A cysteine lies at the heart of this binding site, in a loop that offers its backbone to a partner and has an aspartate close by. The target is a cytoplasmic protein from Bacillota, possibly just one domain of it, and the binder is an antibody Fv.

Target sequence: MMEYIKAHKYSSNHRNQLLRDKKCGCFYCLKIFSPKEIVDWVEDIGGTGICPYCGTDSIISESSGYQITKEFLIEMKNYWFNKNNNE

Starting design: VH: QVQLVQSGAEVKKPGSSVKVSCKASGGTSNIRYFSWVRQAPGQGLEWMGWINTKVDYANYAQKFQGRVIITADESSNTAYMELNSLKSEDTAVYYCAKGLLIYSDGITSSPAFAFDIWGQGTMVTVSS VL: DIVLTQTPLSLPVSLGDQASISCRSSQSLVNYRGYTNLHWYLQKPGQSPKLLIYKISKRASGVPDRFSGSGSGTDFTLKISRVEAEDLGVYFCSQQLEGSLVTFGAGTKLELK

In silico complex, binder last:
């Protein structure tokens, strides 16, 4: 399974991770930012951060174990949001 | 509860600009997301953009990119919409709306941009 | 851009009638997490729009149960089981498939015959 597919499970129920991390990114709008900028949460069991720049629940952070780079976020975007590319 | 109160009606000449304010009052929480929607006389609703006041970052509909500036003052819980280079087709009622709704059914939760609180509207008339 | 097509544009009714309003999307509105952000608003004459239904079928606070929403994918319907005078006005659907882009349908005017 490709790493950008596996990484998706770290994009929800992740409030505790986000509160401890210094760096996160949104794989919809490709912004990389501090988790301190997150002000809205889906109140699921673990808390899911909502991107403050685009409003999508698509944030991944350092605690995922993946490097938060624009290149990795682009791979996630292409897979998860570009349905015509998912075969 | 929370109310959105907009600035008064304006009459403008073509080529000028207008800046409409939207102040959230009542209730105890700061409004985080303000959207702007306009309606020309006898026409439908047209979304212009929104701002997250915490990060002071706005997203715009493509039609308005380059002509509209949406800003906010978090300390006064007020959002602003400025539309530049006005033309007669910009004559409309301009609404602000509160825009983030989080739904939970006990099994799943998800965000939605659904406009649950609207301002009273501001008529902007562009005529020579 | 995602286009929402509402039909009919005008719907004449008598009080007590059932009413049905369609909203059709130019593409599927199922987002990457499997949710659908299709909402309905009512704008009564001289008033600001009010949220009626969000996420296809969820009634907003204070909305009577004579309003129901349904649909999936590209085809959505708002139904009113018994039209009352307070229901007259223009109904708009809206969508937000991903992130920050919102579009509205052109509206359906519910009016007396």
């Amino acid at each position: 399974m490709m790493e950008y597919i596996k990484a998706h499970k770290y994009s929800s129920n992740h409030r505790n991770q986000l509160l401890r991390d210094k760096k996160c990114g949104c794989f919809y709008c490709l912004k990389i930012f501090s988790p301190k900028e997150i002000v809205d949460w889906v109140e699921d069991i673990g808390g899911t951060g909502i991107c403050p720049y685009c409003g999508t629940d698509s944030i991944i952070s350092e605690s995922s174990g993946y490097q938060i780079t624009k290149e990795f976020l682009i791979e996630m975007k292409n897979y998860w949001f570009n349905k015509n590319n998912n075969e | 509860q929370v109310q959105l109160v907009q600035s008064g009606a304006e009459v403008k000449k073509p080529g000028s600009s207008v800046k409409v304010s939207c102040k959230a009052s009542g209730g105890t929480s700061n409004i985080r997301y303000f959207s702007w929607v306009r309606q020309a006389p006898g026409q439908g609703l047209e979304w212009m953009g929104w701002i997250n006041t915490k990060v002071d970052y706005a997203n715009y509909a493509q039609k308005f990119q380059g002509r509209v500036i949406i800003t906010a003052d978090e300390s006064s819980n007020t959002a602003y919409m400025e539309l530049n280079s006005l033309k007669s087709e910009d004559t409309a009622v301009y609404y602000c709306a509160k825009g983030l709704l989080i739904y939970s059914d006990g099994i799943t939760s998800s965000p939605a941009f659904a406009f649950d609180i609207w301002g009273q509207g501001t008529m902007v008339t562009v005529s020579s | 851009d995602i286009v929402l097509t509402q039909t009919p544009l005008s719907l004449p009714v008598s009080l007590g009638d059932q009413a049905s309003i369609s909203c059709r999307s130019s593409q599927s509105l199922v987002n990457y997490r499997g949710y659908t952000n299709l909402h309905w608003y009512l704008q009564k004459p001289g008033q600001s729009p009010k949220l009626l239904i969000y996420k296809i079928s969820k009634r907003a606070s204070g909305v009577p149960d004579r309003f129901s929403g349904s649909g999936s994918g590209t085809d959505f319907t708002l139904k009113i089981s018994r039209v009352e005078a307070e229901d007259l006005g223009v109904y708009f659907c809206s969508q937000q498939l991903e992130g920050s882009l919102v579009t509205f349908g052109a509206g359906t005017k519910l009016e007396l015959k």

Binder residues carry H: for the heavy chain or L: for the light, numbered sequentially along each chain, while target residues have no prefix. Every structure here is computed, and every verdict on binding is a prediction drawn from a modelled interface, not a measurement.

At the start, CDR-H1 meets V39 and D40, CDR-H2 covers P52 to C54, and CDR-H3 reaches D40, I50, G55 and D57. The light chain gathers around T56, D57 and the aromatic residues F27, Y28 and F81. Each candidate is made from the current lead, the best design so far, and judged against it.

The first candidate is H:N52->H/L:E98->D. The asparagine, in CDR-H2, rests on P52 and hydrogen-bonds to its backbone, while the glutamate, in CDR-L3, lies against Y28 and F81. The modelled interface deteriorates sharply. No reliable binding arrangement emerges, so there are no new contacts to read. A bulky ring may crowd P52, or the shorter acid may fall short of the aromatics, but the two effects cannot be separated.

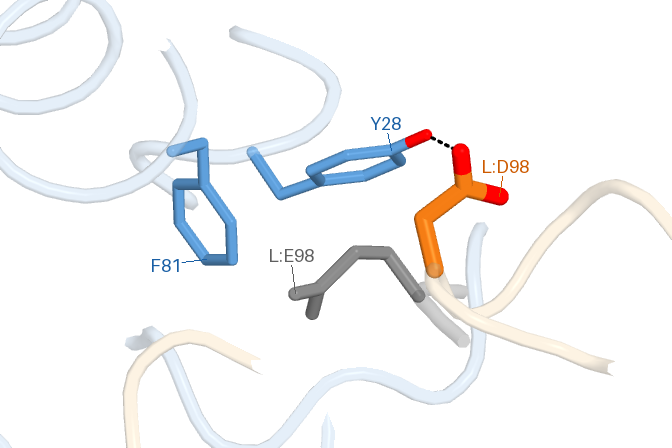
L:E98->D beside Y28 and F81, with the old side chain gray, the new one orange and target residues blue. Here and below, any dashes link polar atoms that lie close in one sampled model; only those that persist from model to model count as bonds in the text.

L:Q96->R/L:E98->Q changes two CDR-L3 residues, a glutamine with no stable contact and the glutamate against Y28 and F81. The predicted effect is positive, and this becomes the current lead. L:R96 hydrogen-bonds to the backbone of G55, and L:Q98 keeps both aromatic contacts. Arginine's reach may supply the gain, as may removing a negative charge beside the rings without shortening the side chain.

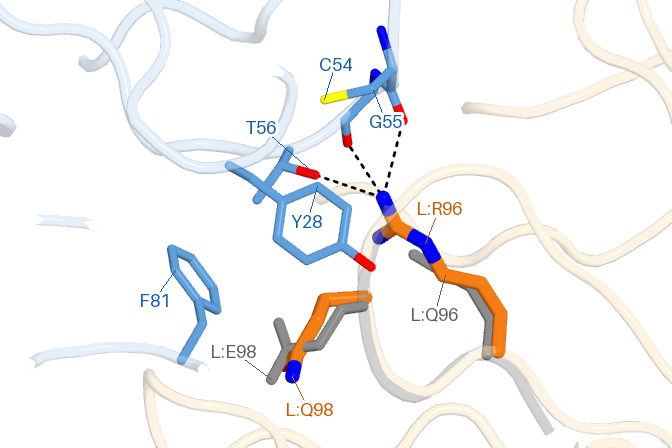
L:Q96->R/L:E98->Q with Y28, C54, G55, T56 and F81.

Further along that loop, L:S100->A/L:L101->H replaces a serine that only grazes C54 and a leucine with no lasting partner. By the model, the candidate is more likely to bind, and both swaps are carried forward. L:A100 forms a main-chain hydrogen bond with the backbone of C54, while L:H101 makes no regular contact. Since the bond uses no side chain, the pair probably helps by letting the loop settle differently.

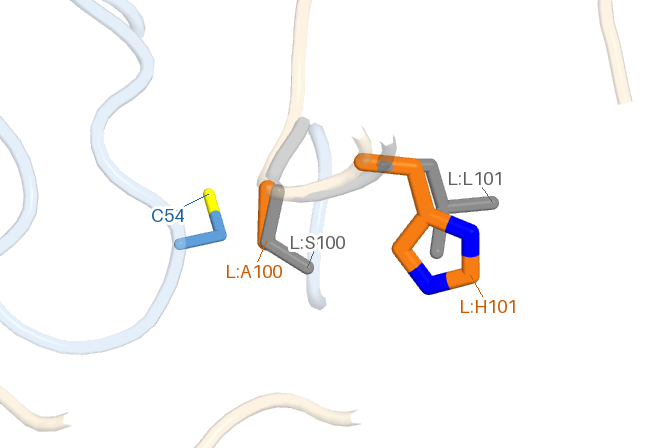
L:S100->A/L:L101->H near C54.

In H:N59->E/L:A100->W, the outgoing CDR-H2 asparagine bonds to the backbone of Y53 and the alanine to that of C54. The predicted effect is negative. L:W100 keeps the main-chain bond, adds another to the C54 backbone and lies against C54 and G55, but H:E59 hardly reaches Y53. Losing the asparagine's bond may outweigh the added contacts, although the bulky tryptophan could carry its own cost.

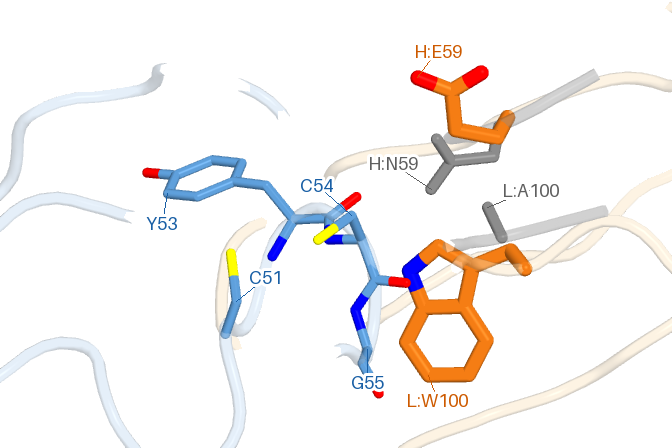
H:N59->E/L:A100->W with C51, Y53, C54 and G55.

H:L101->N/L:Y32->F alters a CDR-H3 leucine that touches D40 in the current lead, and a CDR-L1 tyrosine that contacts F27 and F81 while bonding to the D57 backbone. The modelled interface deteriorates. H:N101 loses hold of the target. L:F32 touches H8, F27, T56, D57, S58 and F81, but has no hydroxyl for the hydrogen bond. Broader contact apparently fails to repay the loss of that bond, the leucine's packing, or both.

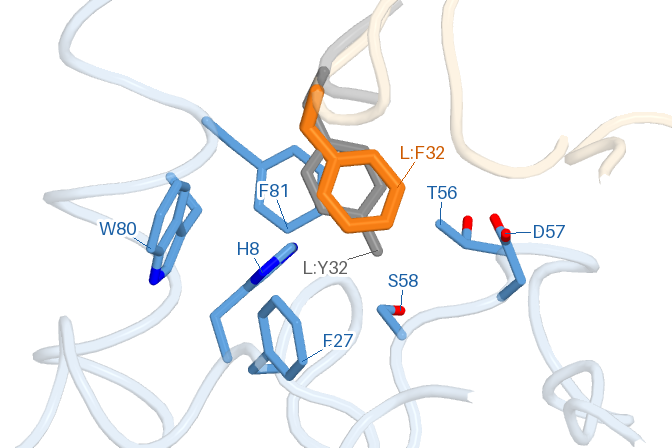
L:Y32->F among H8, F27, T56, D57, S58, W80 and F81.

L:Q96 has by now become an arginine bonded to the G55 backbone, and L:R96->F/L:G99->P replaces it along with a glycine whose main chain bonds to T56. This candidate is less likely to bind, by the model. L:F96 finds no stable partner, and L:P99 touches Y28, C54 and T56 without the glycine's bond. H:L100 gains contact with D40, but L:Q98 leaves F81 and L:A100 loses its bond to C54. Proline is rigid and lacks a backbone NH, so it plausibly disturbs the loop just as the arginine's anchor is removed.

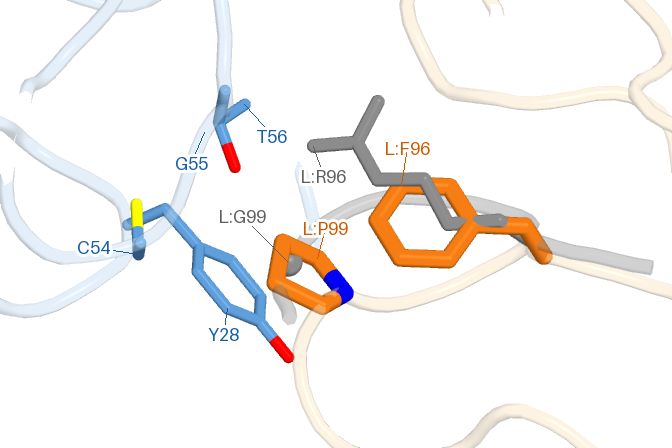
L:R96->F/L:G99->P with Y28, C54, G55 and T56.

H:Y103->R/L:Y32->H exchanges two tyrosines. The first, in CDR-H3, bonds to the backbone of W41, and the second spans F27, F81 and the D57 backbone. The effect is predicted to be negative. H:R103 trades the W41 bond for contact with E43, and H:W50 picks up G55. L:H32 preserves the tyrosine's contacts and adds hydrogen bonds to H8 and D57. The lost W41 bond or the burial of a more polar ring may be responsible, but the contacts give no clear explanation.

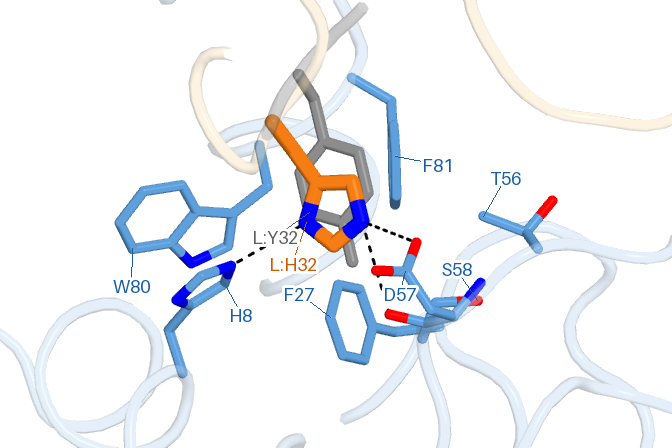
L:Y32->H with target residues including H8, F27, D57 and F81.

The single swap L:K58->N changes a CDR-L2 lysine that has no regular contact with the target. The modelled interface is essentially unchanged, and the current lead stays. The asparagine is equally unengaged, which suggests that this position lies too far out for its charge to matter.

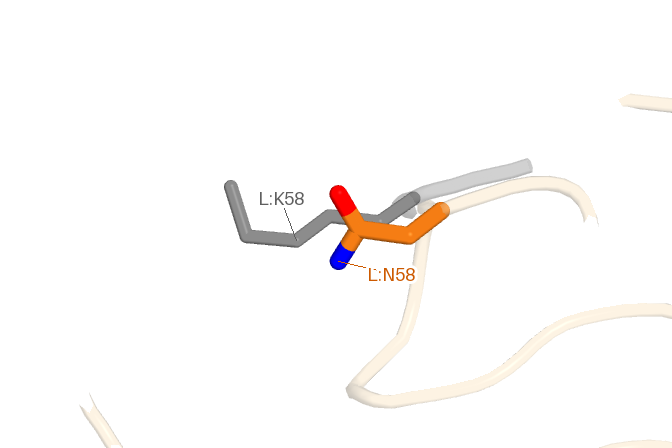
L:K58->N, with no target residue near enough to draw.

H:Y57->S/L:Y35->W involves a CDR-H2 tyrosine lying against K31 and Y53, and a CDR-L1 tyrosine that hydrogen-bonds to D57 in the current lead. By the model, binding becomes less likely. H:S57 keeps Y53 but loses K31, and L:W35 makes no lasting contact, although H:W50 now touches Y53. Serine is probably too small to span both partners, and tryptophan may be unable to place a donor where the hydroxyl sits. Either loss could account for the result.

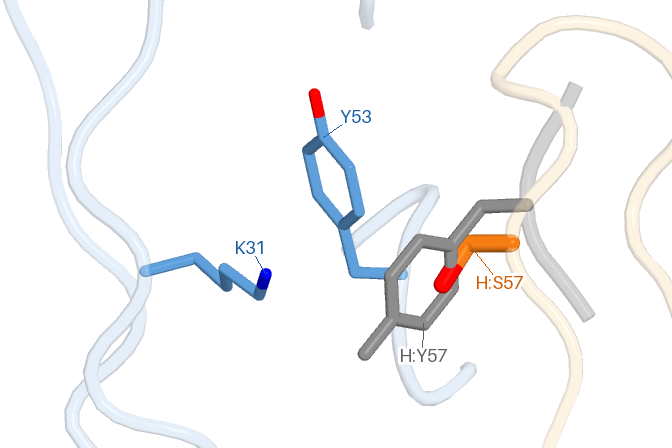
H:Y57->S beside K31 and Y53.

H:N59->K changes only the asparagine bonded to the Y53 backbone. The modelled interface deteriorates. Lysine merely brushes Y53, as glutamate does in the earlier pair. With opposite charges both losing the bond, the position seems to call for a short, neutral amide that meets the backbone at a suitable distance.

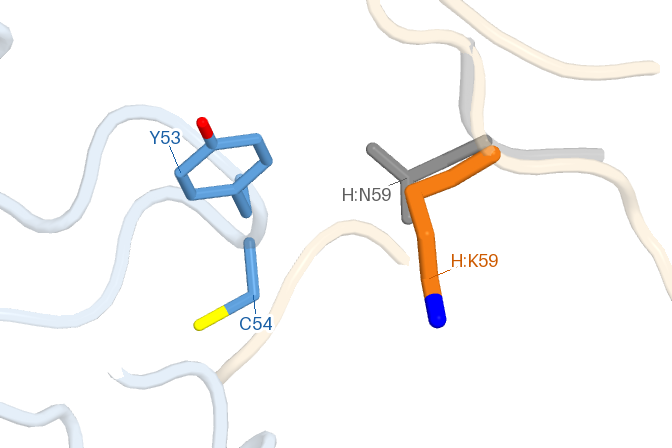
H:N59->K next to Y53 and C54.

H:Y33->E/H:Y103->F replaces a CDR-H1 tyrosine that touches and hydrogen-bonds to D40, together with the tyrosine bonded to the W41 backbone. The predicted effect is about neutral, and neither swap is kept. H:E33 puts a negative charge near D40, H:F103 disengages, and H:R32 loses the salt bridge it makes with D40 in the current lead. New contacts of H:W50 with G55, H:N52 with P52 and H:L100 with D40 may compensate, though they do not fully explain such tolerance.

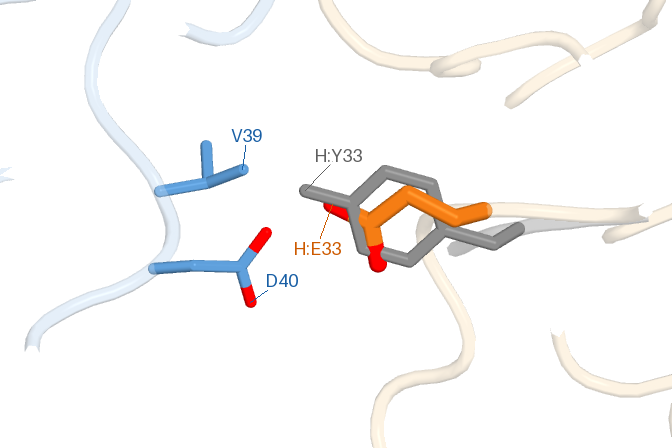
H:Y33->E near V39 and D40.

H:K54->E reverses the charge of a CDR-H2 lysine resting on V39. The candidate is about as likely to bind as the current lead, by the model, and is not adopted. Glutamate rests on V39 too. The contact probably depends on the hydrocarbon stem that both side chains share, with little regard for the charge at the tip.

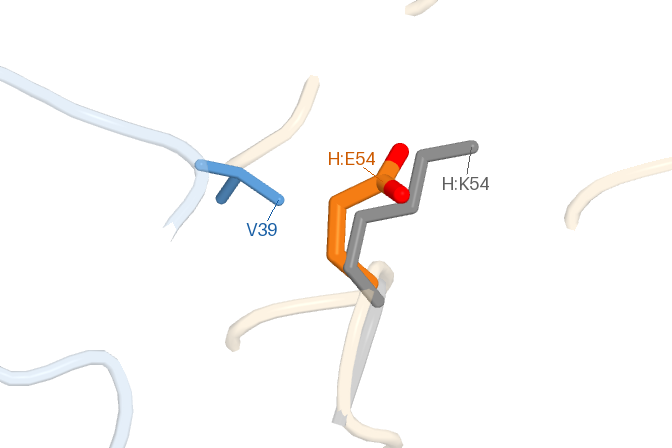
H:K54->E alongside V39.

In H:R32->D/H:Y57->V, the outgoing CDR-H1 arginine lies across V39 and D40 and forms a salt bridge with the latter, while the tyrosine covers K31 and Y53. The predicted effect is strongly negative. H:D32 faces D40 with a like charge, H:Y33 stops packing against D40, and H:V57 retains only Y53. Turning attraction into repulsion probably compounds the loss at K31. An acid near D40 is tolerated in the candidate carrying H:Y33->E, however, so repulsion alone is an uncertain explanation.

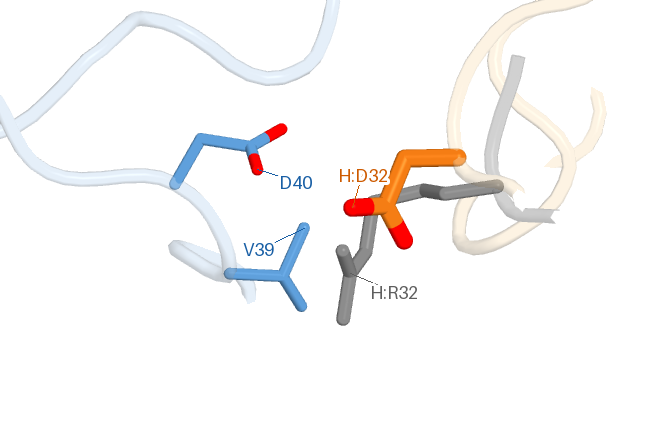
H:R32->D with V39 and D40.

L:Y35->R replaces the tyrosine that hydrogen-bonds to D57. The modelled interface holds roughly level, so the current lead keeps its tyrosine. The arginine forms a salt bridge with D57, and L:Y32 gains contact with H8. One polar link appears to substitute for another, something tryptophan does not manage here, and the cost of stripping water from the new charge may cancel any advantage.

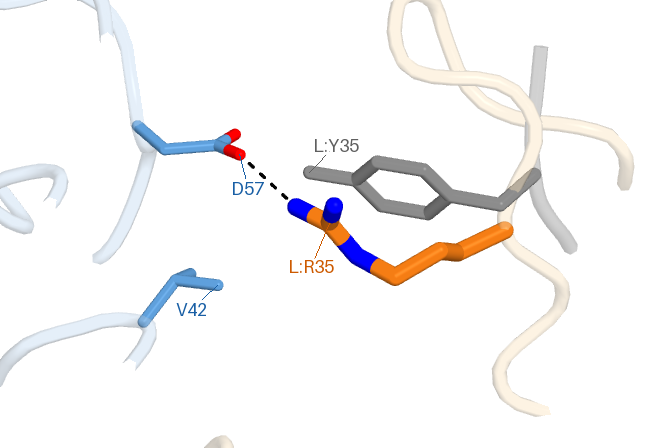
L:Y35->R with V42 and D57.

Nearby in CDR-L1, L:R33->H changes an arginine that lies against D57, forms a salt bridge with it, and hydrogen-bonds to the S11 side chain and to both residues' backbones. The model makes this candidate less likely to bind. Histidine still touches D57 and bonds to its side chain and backbone, but the salt bridge and the links to S11 vanish. Shorter and mostly uncharged, it seems unable to join these two parts of the target.

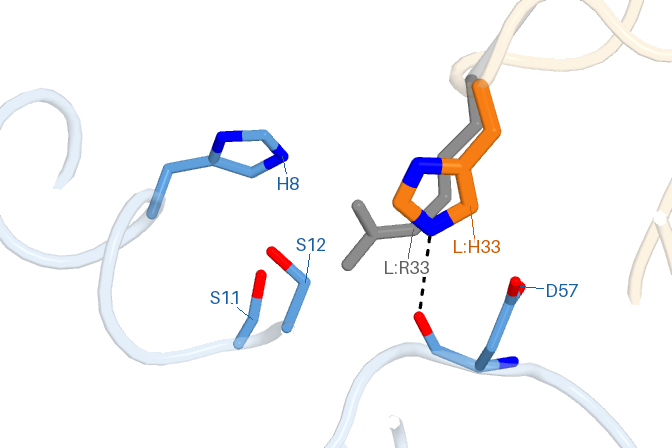
L:R33->H with H8, S11, S12 and D57.

H:Y57->T/L:Y32->F returns to the tyrosine on K31 and Y53 and the tyrosine that meets F27, F81 and the D57 backbone. The predicted effect is negative. Threonine, like serine and valine, keeps only Y53. Phenylalanine again spreads over H8, F27, T56, D57, S58 and F81 without the hydrogen bond. Both losses recur in candidates that fare poorly, which suggests that the tyrosines are useful, although neither is changed alone.

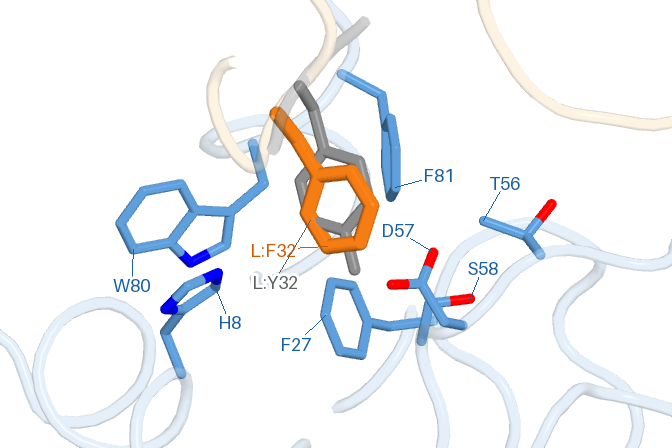
L:Y32->F with target residues including H8, F27, D57 and F81.

H:G99->M adds a side chain at a CDR-H3 glycine with no stable target contact. The modelled interface improves, and the candidate becomes the current lead. Methionine makes no regular contact either, but H:I102 now lies against D40 and W41 and L:Y35 against D57, while H:V55 leaves Y53. The benefit is probably indirect, with methionine filling space within the antibody or restraining a flexible loop.

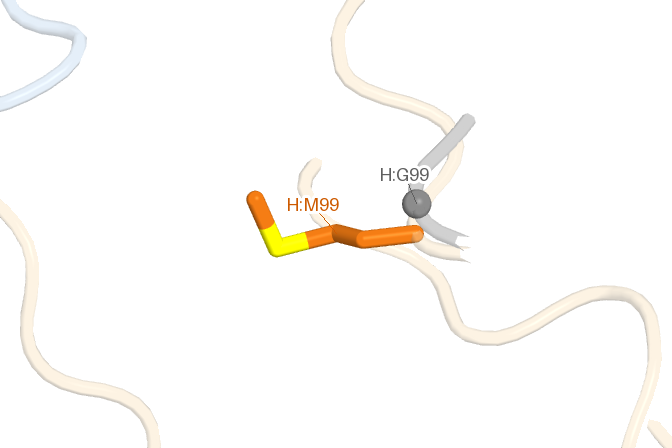
H:G99->M, with no target residue near enough to draw.

This candidate is the best overall. It carries H:G99->M/L:Q96->R/L:E98->Q/L:S100->A/L:L101->H, its interface is predicted with confidence, and by the model it is far more likely to bind than the starting design.

Final design: VH: QVQLVQSGAEVKKPGSSVKVSCKASGGTSNIRYFSWVRQAPGQGLEWMGWINTKVDYANYAQKFQGRVIITADESSNTAYMELNSLKSEDTAVYYCAKMLLIYSDGITSSPAFAFDIWGQGTMVTVSS VL: DIVLTQTPLSLPVSLGDQASISCRSSQSLVNYRGYTNLHWYLQKPGQSPKLLIYKISKRASGVPDRFSGSGSGTDFTLKISRVEAEDLGVYFCSQRLQGAHVTFGAGTKLELK

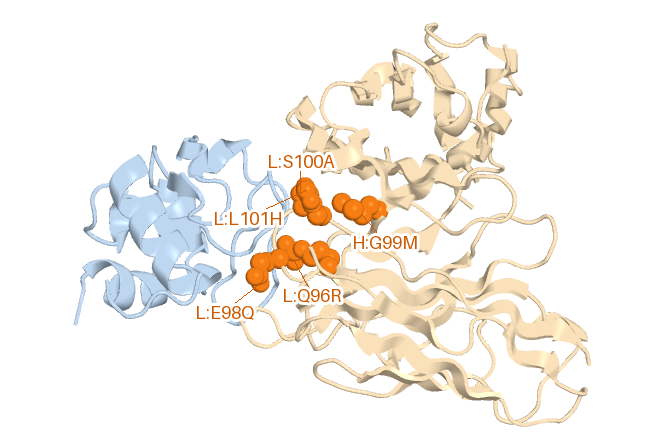
The whole final complex, with the target pale blue, the binder pale orange and side chains that differ from the start as orange spheres.

The predictions favor a binder that follows the target's backbone from P52 to D57 with hydrogen bonds. Short amides at H:N52 and H:N59 meet P52 and Y53, the main chains of the small L:A100 and L:G99 meet C54 and T56, and the long L:R96 reaches G55. Around D57 they favor arginine at L:33, which also ties in S11, and either tyrosine or arginine at L:35. The evidence is most direct for H:59, L:33 and L:35, where single swaps isolate the effect.

Flanking this loop, paired swaps point to tyrosines at L:32 and H:57, a neutral glutamine at L:98 against Y28 and F81, and arginine at H:32 beside D40. Methionine is favored over glycine at H:99, apparently as support behind the interface, whereas H:54 and L:58 tolerate the changes of charge tried. The predictions argue against a charged residue at H:59 or histidine at L:33 and, less certainly, against an acid at H:32, a small residue at H:57, proline at L:99, or histidine at H:52 combined with aspartate at L:98. Extra contact is generally a poor trade when it costs a hydrogen bond to the target's central loop.